The surface this binder covers, on an autophagy-related protein from crabs (Eubrachyura), combines an exposed strand edge with neighboring helices rich in charged and polar side chains. A strand edge offers backbone hydrogen bonds to a partner lying alongside it, while the helices offer salt bridges and side-chain packing.

The target sequence: MKGYSRRWEFSDQHTVEERKGLARRMKRHQPGNVPVVLGRAAQCRVGTYQELRVSAPGHMSLAQLHLALRTRIEVNPRHSIIFFIGNTLAPVTCTLASLYHNHANTDHFLYVTFCEENFQG

The binder is a nanobody, starting from this sequence: QVQLVESGGGLVRPGGSLRLSCAASGSTSDIYLMGWYRQAPGKQRELVARISDDGITRYADSVKGRFTISRDNAKNAVYLQMNSLKPEDTAVYYCNADIVAIGITDYWGQGTQVTVSS

Here is the predicted structure of the unmutated complex.
């Protein structure tokens, strides 16, 4: 399975210093939280462009994050959601802390792409 | 939860001035960045000006020297003084805030129309 490439408004519209500053402040305010940029894949068959910035506890899995944000990102509740970081599929059982440790961007944000899948539903 | 409310848009002649205001309400502690973006018909939304909580500013090249962003941290408000307005400044102007909180951290206003026309 190939990953998804997408344009990020956050990195396009913020300097590196601004993004690092945001990440540092989020982590100071809530130690153990992970700063995340969450965006719908451009190749996704359902939904439109969507990009959110989120601060969430590192112990949270992607499954739990999905549940917490489902009203903001889910188009069809019958569909499953898949997640990518760059070209890497991110299993929904992974914690945000583990994904951050392995995949954080140099600006100290974790960039996560999502897409609905409808092959079983 | 944060709500952003813009005001001050309108119709003005070339060379004129307008002052946009935006006030944040709700859970407004720890607002790091506040700013203004604009979107003209058929164009992508673009940054106009941004200001940090300690006063560091950034401007789009097209507005430098004509626009001034300022911020009142006590009121959680941001202002855009727009001088020497040109027809190409015509757009919907959106207030934006980046907050430091658990959950969603980027918030947007509904937009206010600025029209610069003879």
């Amino acid at each position: 399975m190939k990953g998804y490439s997408r344009r990020w408004e956050f990195s396009d519209q913020h300097t590196v210093e601004e993004r690092k500053g945001l990440a540092r402040r989020m982590k100071r305010h809530q130690p153990g939280n992970v700063p995340v940029v969450l965006g719908r894949a451009a190749q996704c068959r359902v939904g439109t462009y969507q990009e959110l910035r989120v601060s969430a506890p590192g112990h949270m899995s992607l499954a739990q994050l999905h549940l917490a944000l489902r009203t903001r990102i889910e188009v069809n509740p019958r569909h499953s959601i898949i997640f990518f970081i760059g070209n890497t599929l991110a299993p929904v059982t992974c914690t945000l802390a583990s994904l951050y440790h392995n995949h954080a961007n140099t600006d100290h944000f974790l960039y996560v792409t999502f897409c609905e899948e409808n092959f079983q539903g | 939860q944060v709500q952003l409310v813009e005001s001050g848009g309108g119709l003005v002649r070339p060379g004129g001035s307008l002052r946009l205001s935006c006030a944040a309400s709700g859970s407004t502690s720890d607002i790091y960045l506040m700013g203004w973006y604009r979107q003209a018909p058929g164009k992508q939304r673009e940054l106009v000006a941004r200001i940090s909580d300690d006063g560091i500013t950034r401007y789009a090249d097209s507005v430098k020297g004509r626009f001034t962003i300022s911020r009142d941290n006590a009121k959680n408000a941001v202002y855009l003084q727009m001088n020497s307005l040109k027809p190409e400044d015509t757009a919907v102007y959106y207030c934006n805030a980046d907050i430091v909180a658990i959950g969603i951290t980027d918030y947007w206003g509904q937009g206010t129309q600025v029209t610069v026309s003879s």

Both chains are numbered sequentially, with no antibody numbering scheme. Nothing here is measured in a laboratory: every structure and every outcome is a computed prediction.

In the starting model, the binder's CDR3 loop lies along the strand, with G103 and T105 pairing with the backbone of target S55 and R53. CDR1 and CDR2 face the helix carrying target E18, L22 and R25, and framework residues reach target E9 and Q13. Each variant mutates the running best, initially this starting binder, and its mutations carry forward only if predicted binding improves.

We begin with D106->E in CDR3, where the aspartate forms a salt bridge with target R53 and a hydrogen bond to its backbone. Within the binder, this change does not appreciably alter predicted affinity for the target. Glutamate keeps the salt bridge, loses the hydrogen bond and comes near the like charge of target E9. Either acid seems to serve, and the starting design stays.

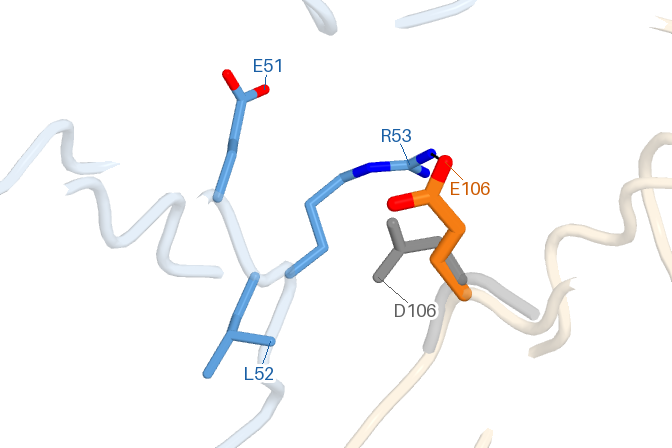
D106->E beside target E51, L52 and R53, with the old side chain gray, the new one orange and target residues blue. In every panel, a dashed line is a polar contact in that particular model; the description keeps to bonds found in a majority of the models.

Next take Y32->K, T105->A and D106->R. Y32 rests against target G21, L22 and R25, T105 touches target M26, and both T105 and D106 bond to target R53. The variant's predicted grip loosens sharply, and it cannot be placed reliably on the target. Putting positive charges beside two target arginines is a plausible cause, though the three effects cannot be separated.

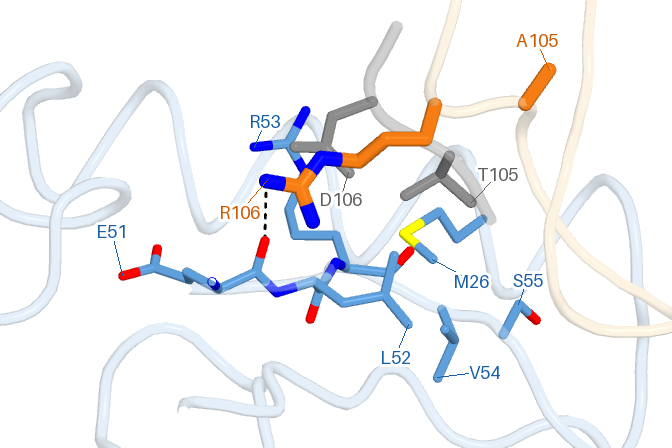
D106->R and T105->A, with target M26 and the stretch from E51 to S55.

Y32->K now comes with A101->L, so the tyrosine on the target helix is replaced along with an alanine that only grazes target S55. When it comes to this pair, predicted binding gets much worse. There is no dependable arrangement to inspect. Both lysine variants fare badly, which fits repulsion by target R25, but neither tests the lysine alone.

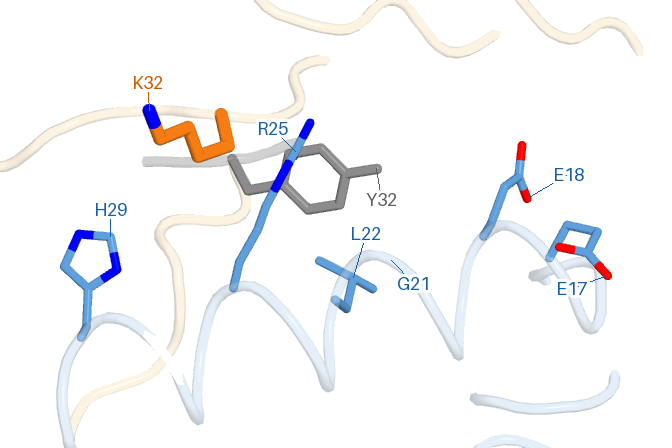
Y32->K, with target helix residues including G21, L22 and R25.

Consider S29->G, A101->S and D106->E. S29 has no lasting contact with the target, A101 brushes target S55, and D106 pairs with target R53. The outcome is a gain in predicted binding, and this variant becomes the running best. G29 still has no steady partner, S101 skims target H29 and S55, and E106 keeps the salt bridge, while binder I104 loses contact with target L52. These contacts do not explain the gain.

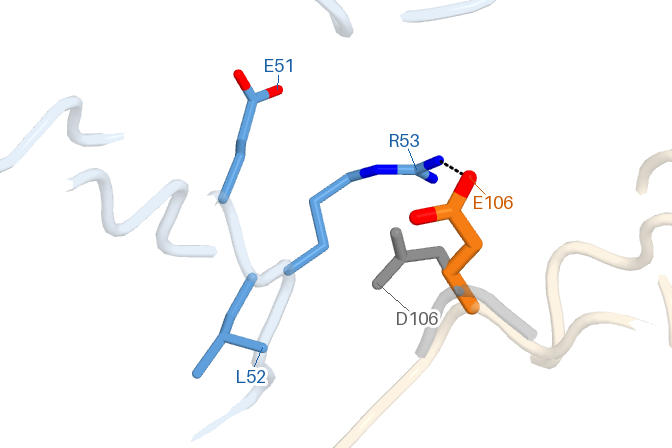
D106->E, shown with target E51, L52 and R53.

On that background come S101->Q and T105->S. S101 lies at the fringe of the interface, while T105 sits against target M26 and V54 and hydrogen-bonds to the backbone of target R53. In the modelled complex, this variant binds more favorably than the running best and takes its place. Q101 remains peripheral, S105 keeps the hydrogen bonds but sheds the packing, and binder I104 gains contact with target R72. Removing threonine's methyl group may let the loop settle better, although the glutamine could also contribute.

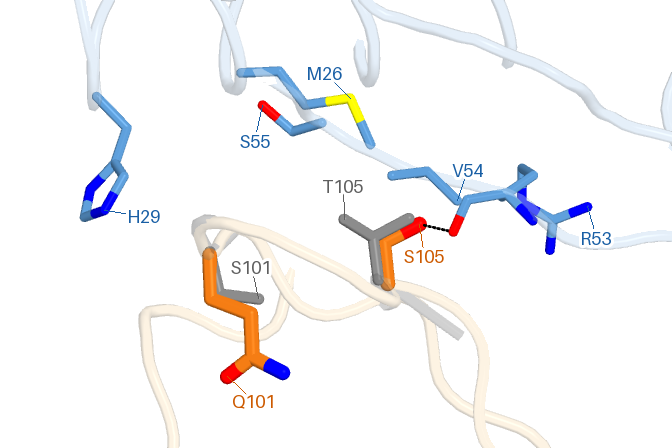
T105->S and S101->Q, with target M26, H29, R53, V54 and S55.

D98->L replaces a CDR3 aspartate that touches target L22 and forms a salt bridge with target R53. This change greatly decreases the binder's predicted affinity, and no trustworthy placement emerges. Because it is a single mutation, we can assign the effect to this position. Leucine is roughly similar in shape but uncharged, so the lost pairing with target R53 is the likely reason.

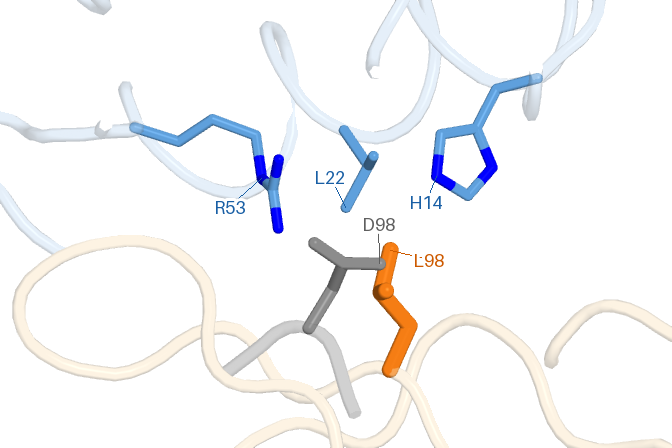
D98->L, with target H14, L22 and R53.

I102->A trims a CDR3 side chain that leans on target Q30. The modelled grip neither tightens nor loosens appreciably, so isoleucine stays. Alanine makes only glancing contact with target Q30, N33 and S55, and the salt bridge from binder D53 to target R25 drops out. Bulk at position 102 appears dispensable in this design.

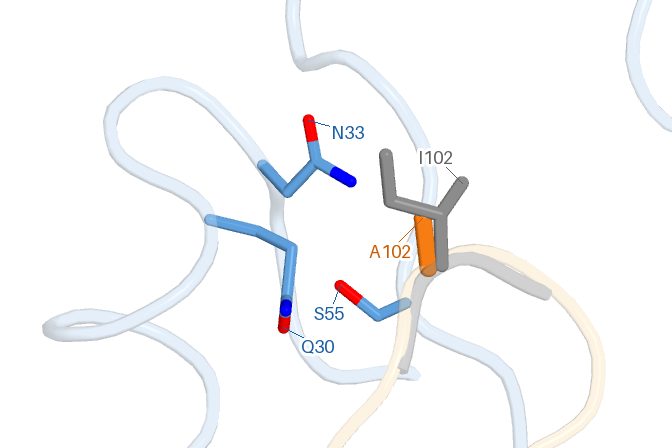
I102->A, with target Q30, N33 and S55.

The next variant combines R50->W, R58->N and I102->V. Both CDR2 arginines form salt bridges with target E18 and hydrogen-bond to the backbone of target Q13; R50 also bonds to target H14, and I102 touches target Q30. For this trio, predicted binding gets far worse, leaving the binder's position uncertain. Since position 102 tolerates alanine, suspicion falls mainly on losing the arginines' polar network.

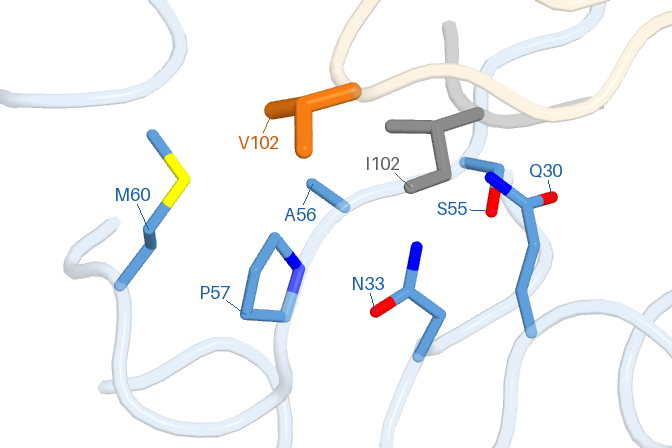
I102->V, with target residues including Q30, S55, A56 and P57.

Now D98->L and I102->A come together, replacing the acid paired with target R53 and the isoleucine against target Q30. The outcome is a loss of predicted binding. L98 lies against target H14, and although binder Y32 and I104 find new contacts, binder Y37 and R50 give up some packing. The missing charge is again the likely cost. Why the loss is milder than with D98->L alone is unclear.

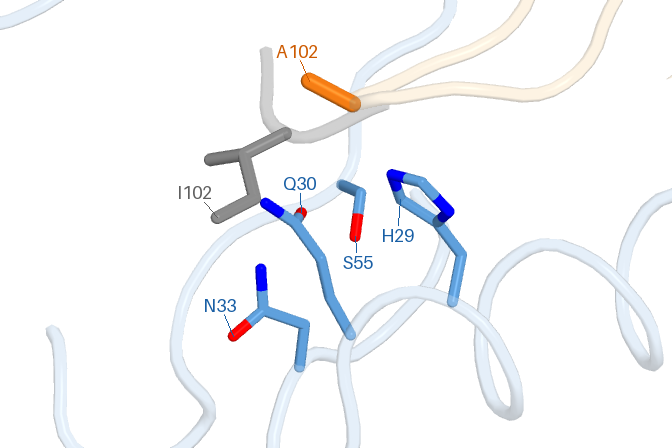
I102->A, with target H29, Q30, N33 and S55.

L33->D puts an acid in CDR1, where leucine rests against target E18. The variant is computed to bind more favorably than the running best, and it is carried forward. D33 forms a salt bridge with target R25, and the binder shifts: its Y32 leaves target G21 and L22 for H29, and its Y37 moves from target Q13 to hydrogen-bond with H14. The gain belongs to this one mutation, probably through the new charge pair and the reseating that accompanies it.

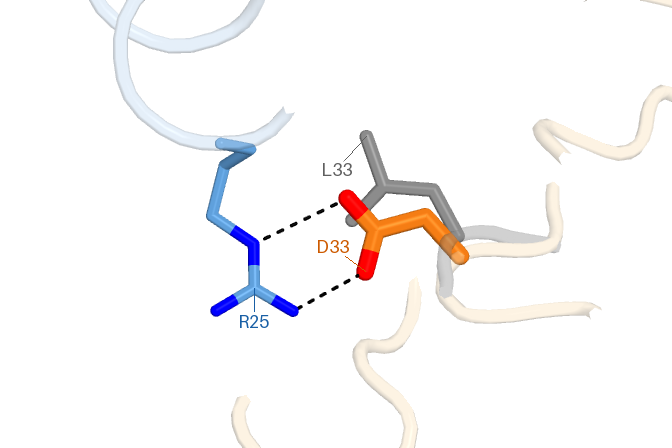
L33->D with target R25, the old binder laid onto the new pose.

S105->L replaces the serine that hydrogen-bonds to the backbone of target R53 and now nestles against target V54. The change sharply decreases predicted affinity, and the complex has no reliable geometry. Leucine lacks a hydroxyl and is probably too large for a site where the two backbones run so close.

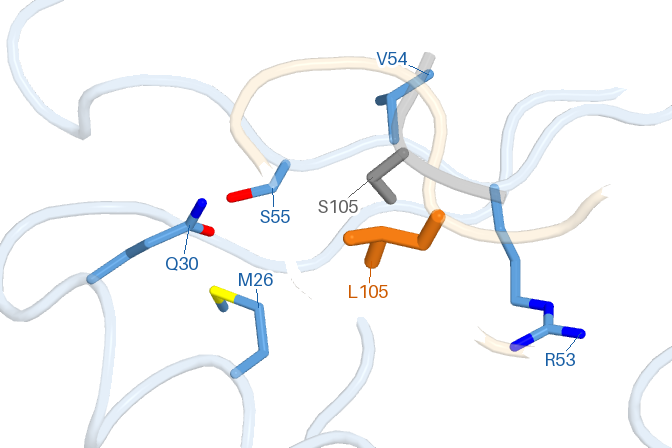
S105->L, with target M26, Q30, R53, V54 and S55.

G103->F and I104->V alter the same stretch. G103 pairs with the backbone of target S55, and I104 fits against target L52, L69 and R72. The predicted grip loosens greatly, with no well-defined binding mode. A ring in place of glycine may obstruct the backbone pairing, and valine may fall short of the leucine patch, but either or both could be responsible.

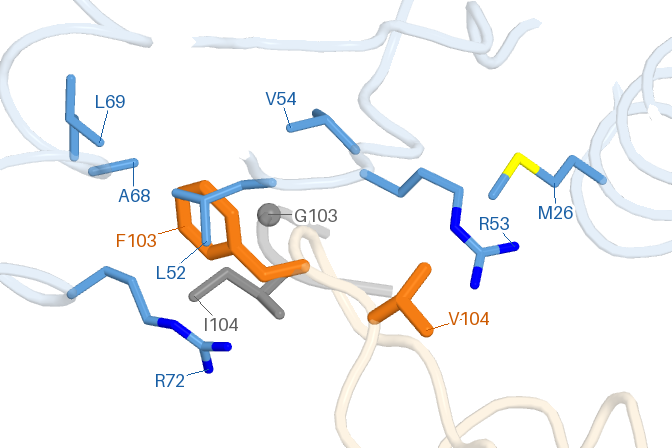
G103->F and I104->V, with target residues including L52, V54, L69 and R72.

R58->N comes alone this time, at an arginine that has only faint contact with target E18 in the shifted arrangement. Here, predicted binding gets worse. Asparagine settles against target E18, while binder D53 loses its salt bridge to target R25 and the binder's Q44 and R45 lose framework contacts. The arginine may supply useful attraction to the target's glutamate even without close contact.

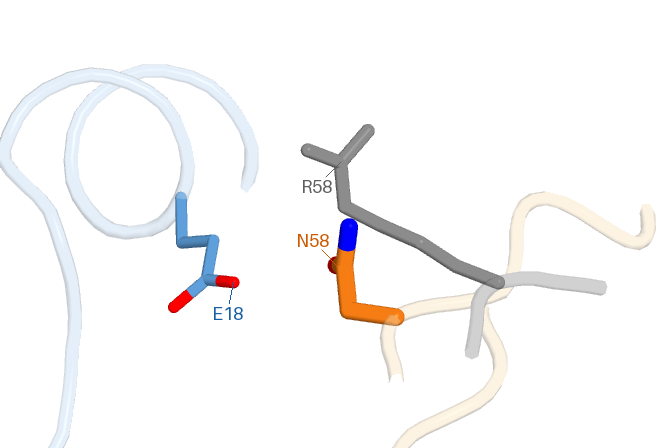
R58->N, with target E18.

Also in CDR2, take S52->Q with D53->S. S52 just reaches target R25, whereas D53 forms a salt bridge with it and a hydrogen bond with target H29. The outcome is a large loss of predicted binding. Q52 lies along target R25, but S53 has no stable partner. Losing the aspartate's interactions is the likeliest explanation, although the glutamine is not tested separately.

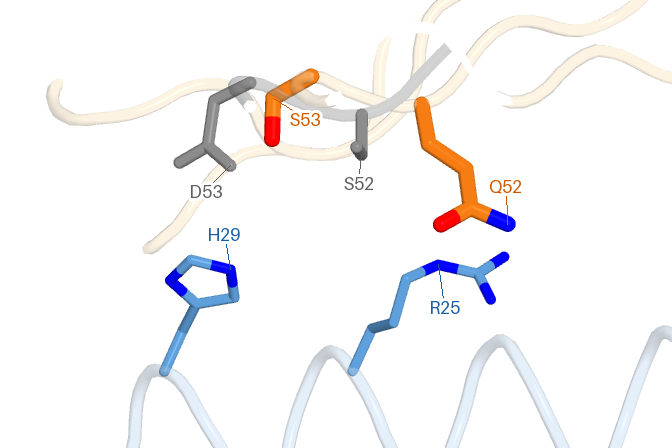
D53->S and S52->Q, with target R25 and H29.

Y32->D and R50->I replace a tyrosine lying against target R25 and H29, and an arginine that touches target L22 near the like charge of target R53. In the computed complex, the variant binds less favorably than the running best. D32 gains a salt bridge to target R25, I50 hardly reaches target H14 and E18, and the framework contacts rearrange. Better charge matching apparently fails to repay the lost packing.

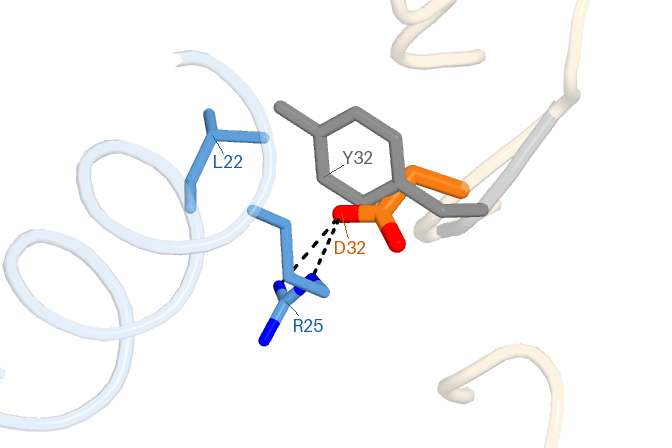
Y32->D with target L22 and R25, the old binder laid onto the new pose.

Another variant carries S52->W, G103->K and S105->N. S52 sits at the edge of target R25, while G103 and S105 bond to the target strand at S55 and R53. Together these changes greatly decrease predicted affinity, and the new contacts cannot be read with confidence. All three add bulk, so crowding at the strand is a reasonable guess, with the tryptophan another possible cause.

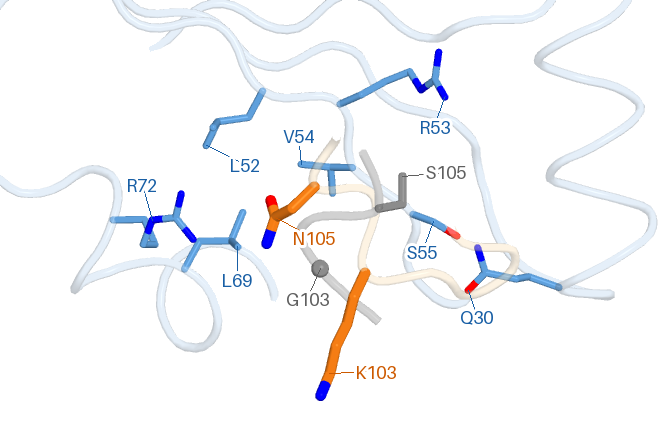
G103->K and S105->N with target residues including R53, V54 and S55, the variant laid onto the earlier design's pose.

D33->Y, R58->Y and S105->Y put tyrosines in place of the acid paired with target R25, the arginine near target E18 and the serine on the target strand. The expected grip loosens severely, and no convincing placement results. Each mutation removes a residue favored in an earlier single-mutation comparison, so all three may contribute.

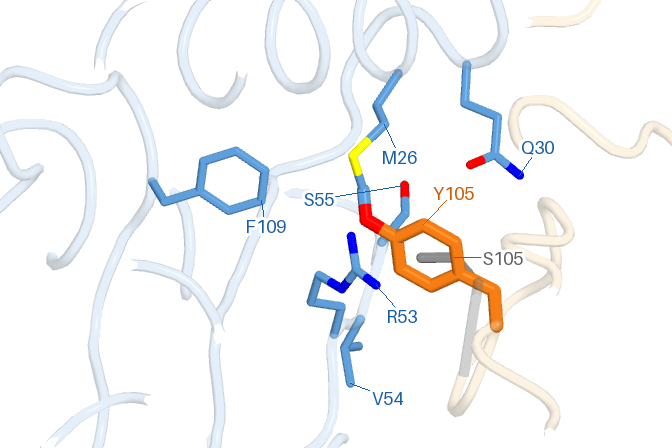
S105->Y, with target residues including M26, R53, V54 and F109.

Now take Q101->R, I102->F and E106->D. Q101 makes a backbone hydrogen bond to target Q30, I102 now lies against target A56 and P57, and E106 forms a salt bridge with target R53. With these mutations, predicted binding gets much worse. R101 loses the hydrogen bond, F102 keeps the same neighbors, and D106 bonds to the backbone of target R53 without the salt bridge. Those lost polar contacts may explain it, though the two acids at position 106 perform alike in the starting design.

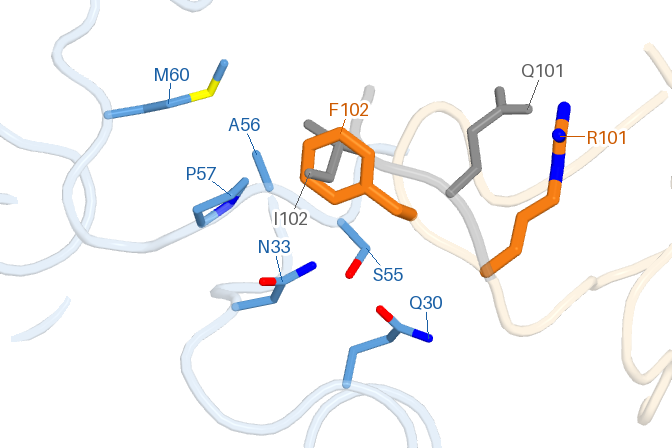
I102->F and Q101->R, with target residues including Q30, S55, A56 and P57.

The best design overall is therefore the one reached with L33->D. Relative to the start it carries S29->G, L33->D, A101->Q, T105->S and D106->E, and it is predicted to bind far better, with a confidently modelled interface.

Its sequence: QVQLVESGGGLVRPGGSLRLSCAASGSTGDIYDMGWYRQAPGKQRELVARISDDGITRYADSVKGRFTISRDNAKNAVYLQMNSLKPEDTAVYYCNADIVQIGISEYWGQGTQVTVSS

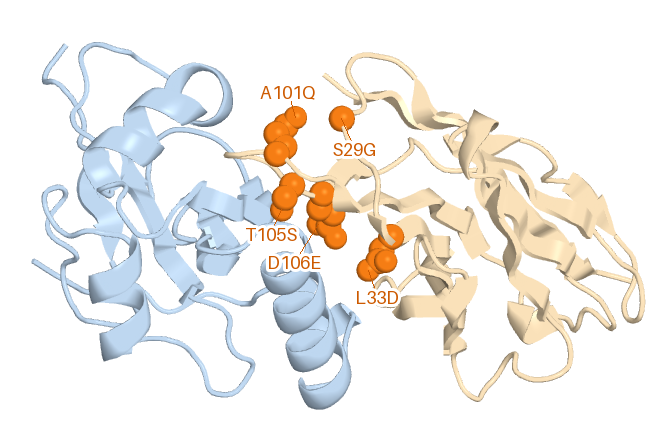
The whole final complex, with the target pale blue, the binder pale orange and the side chains that differ from the start as orange spheres.

What the predictions favor against this target is, first, a CDR3 that pairs with the exposed strand. Binder positions 103 and 105 supply the backbone bonds, with glycine at 103 and a small hydroxyl side chain, serine or threonine, at 105. Between them, I104 covers target L52, L69 and R72. Leucine at 105 is strongly disfavored, as is every tested combination that enlarges either bonding position. Position 102 tolerates alanine, at least before the binder shifts.

Second, the predictions favor acids facing the target's arginines: binder D98 and an acid at 106 for target R53, and binder D33 and D53 for target R25. Single mutations support D98 and D33, as well as binder R58 near target E18. The case for binder D53, Y32 and R50 rests on combined mutations and is less certain. The changes to avoid are stripping those acids, adding positive charge beside the target's arginines, giving up packing simply to match charges, and crowding the paired strand.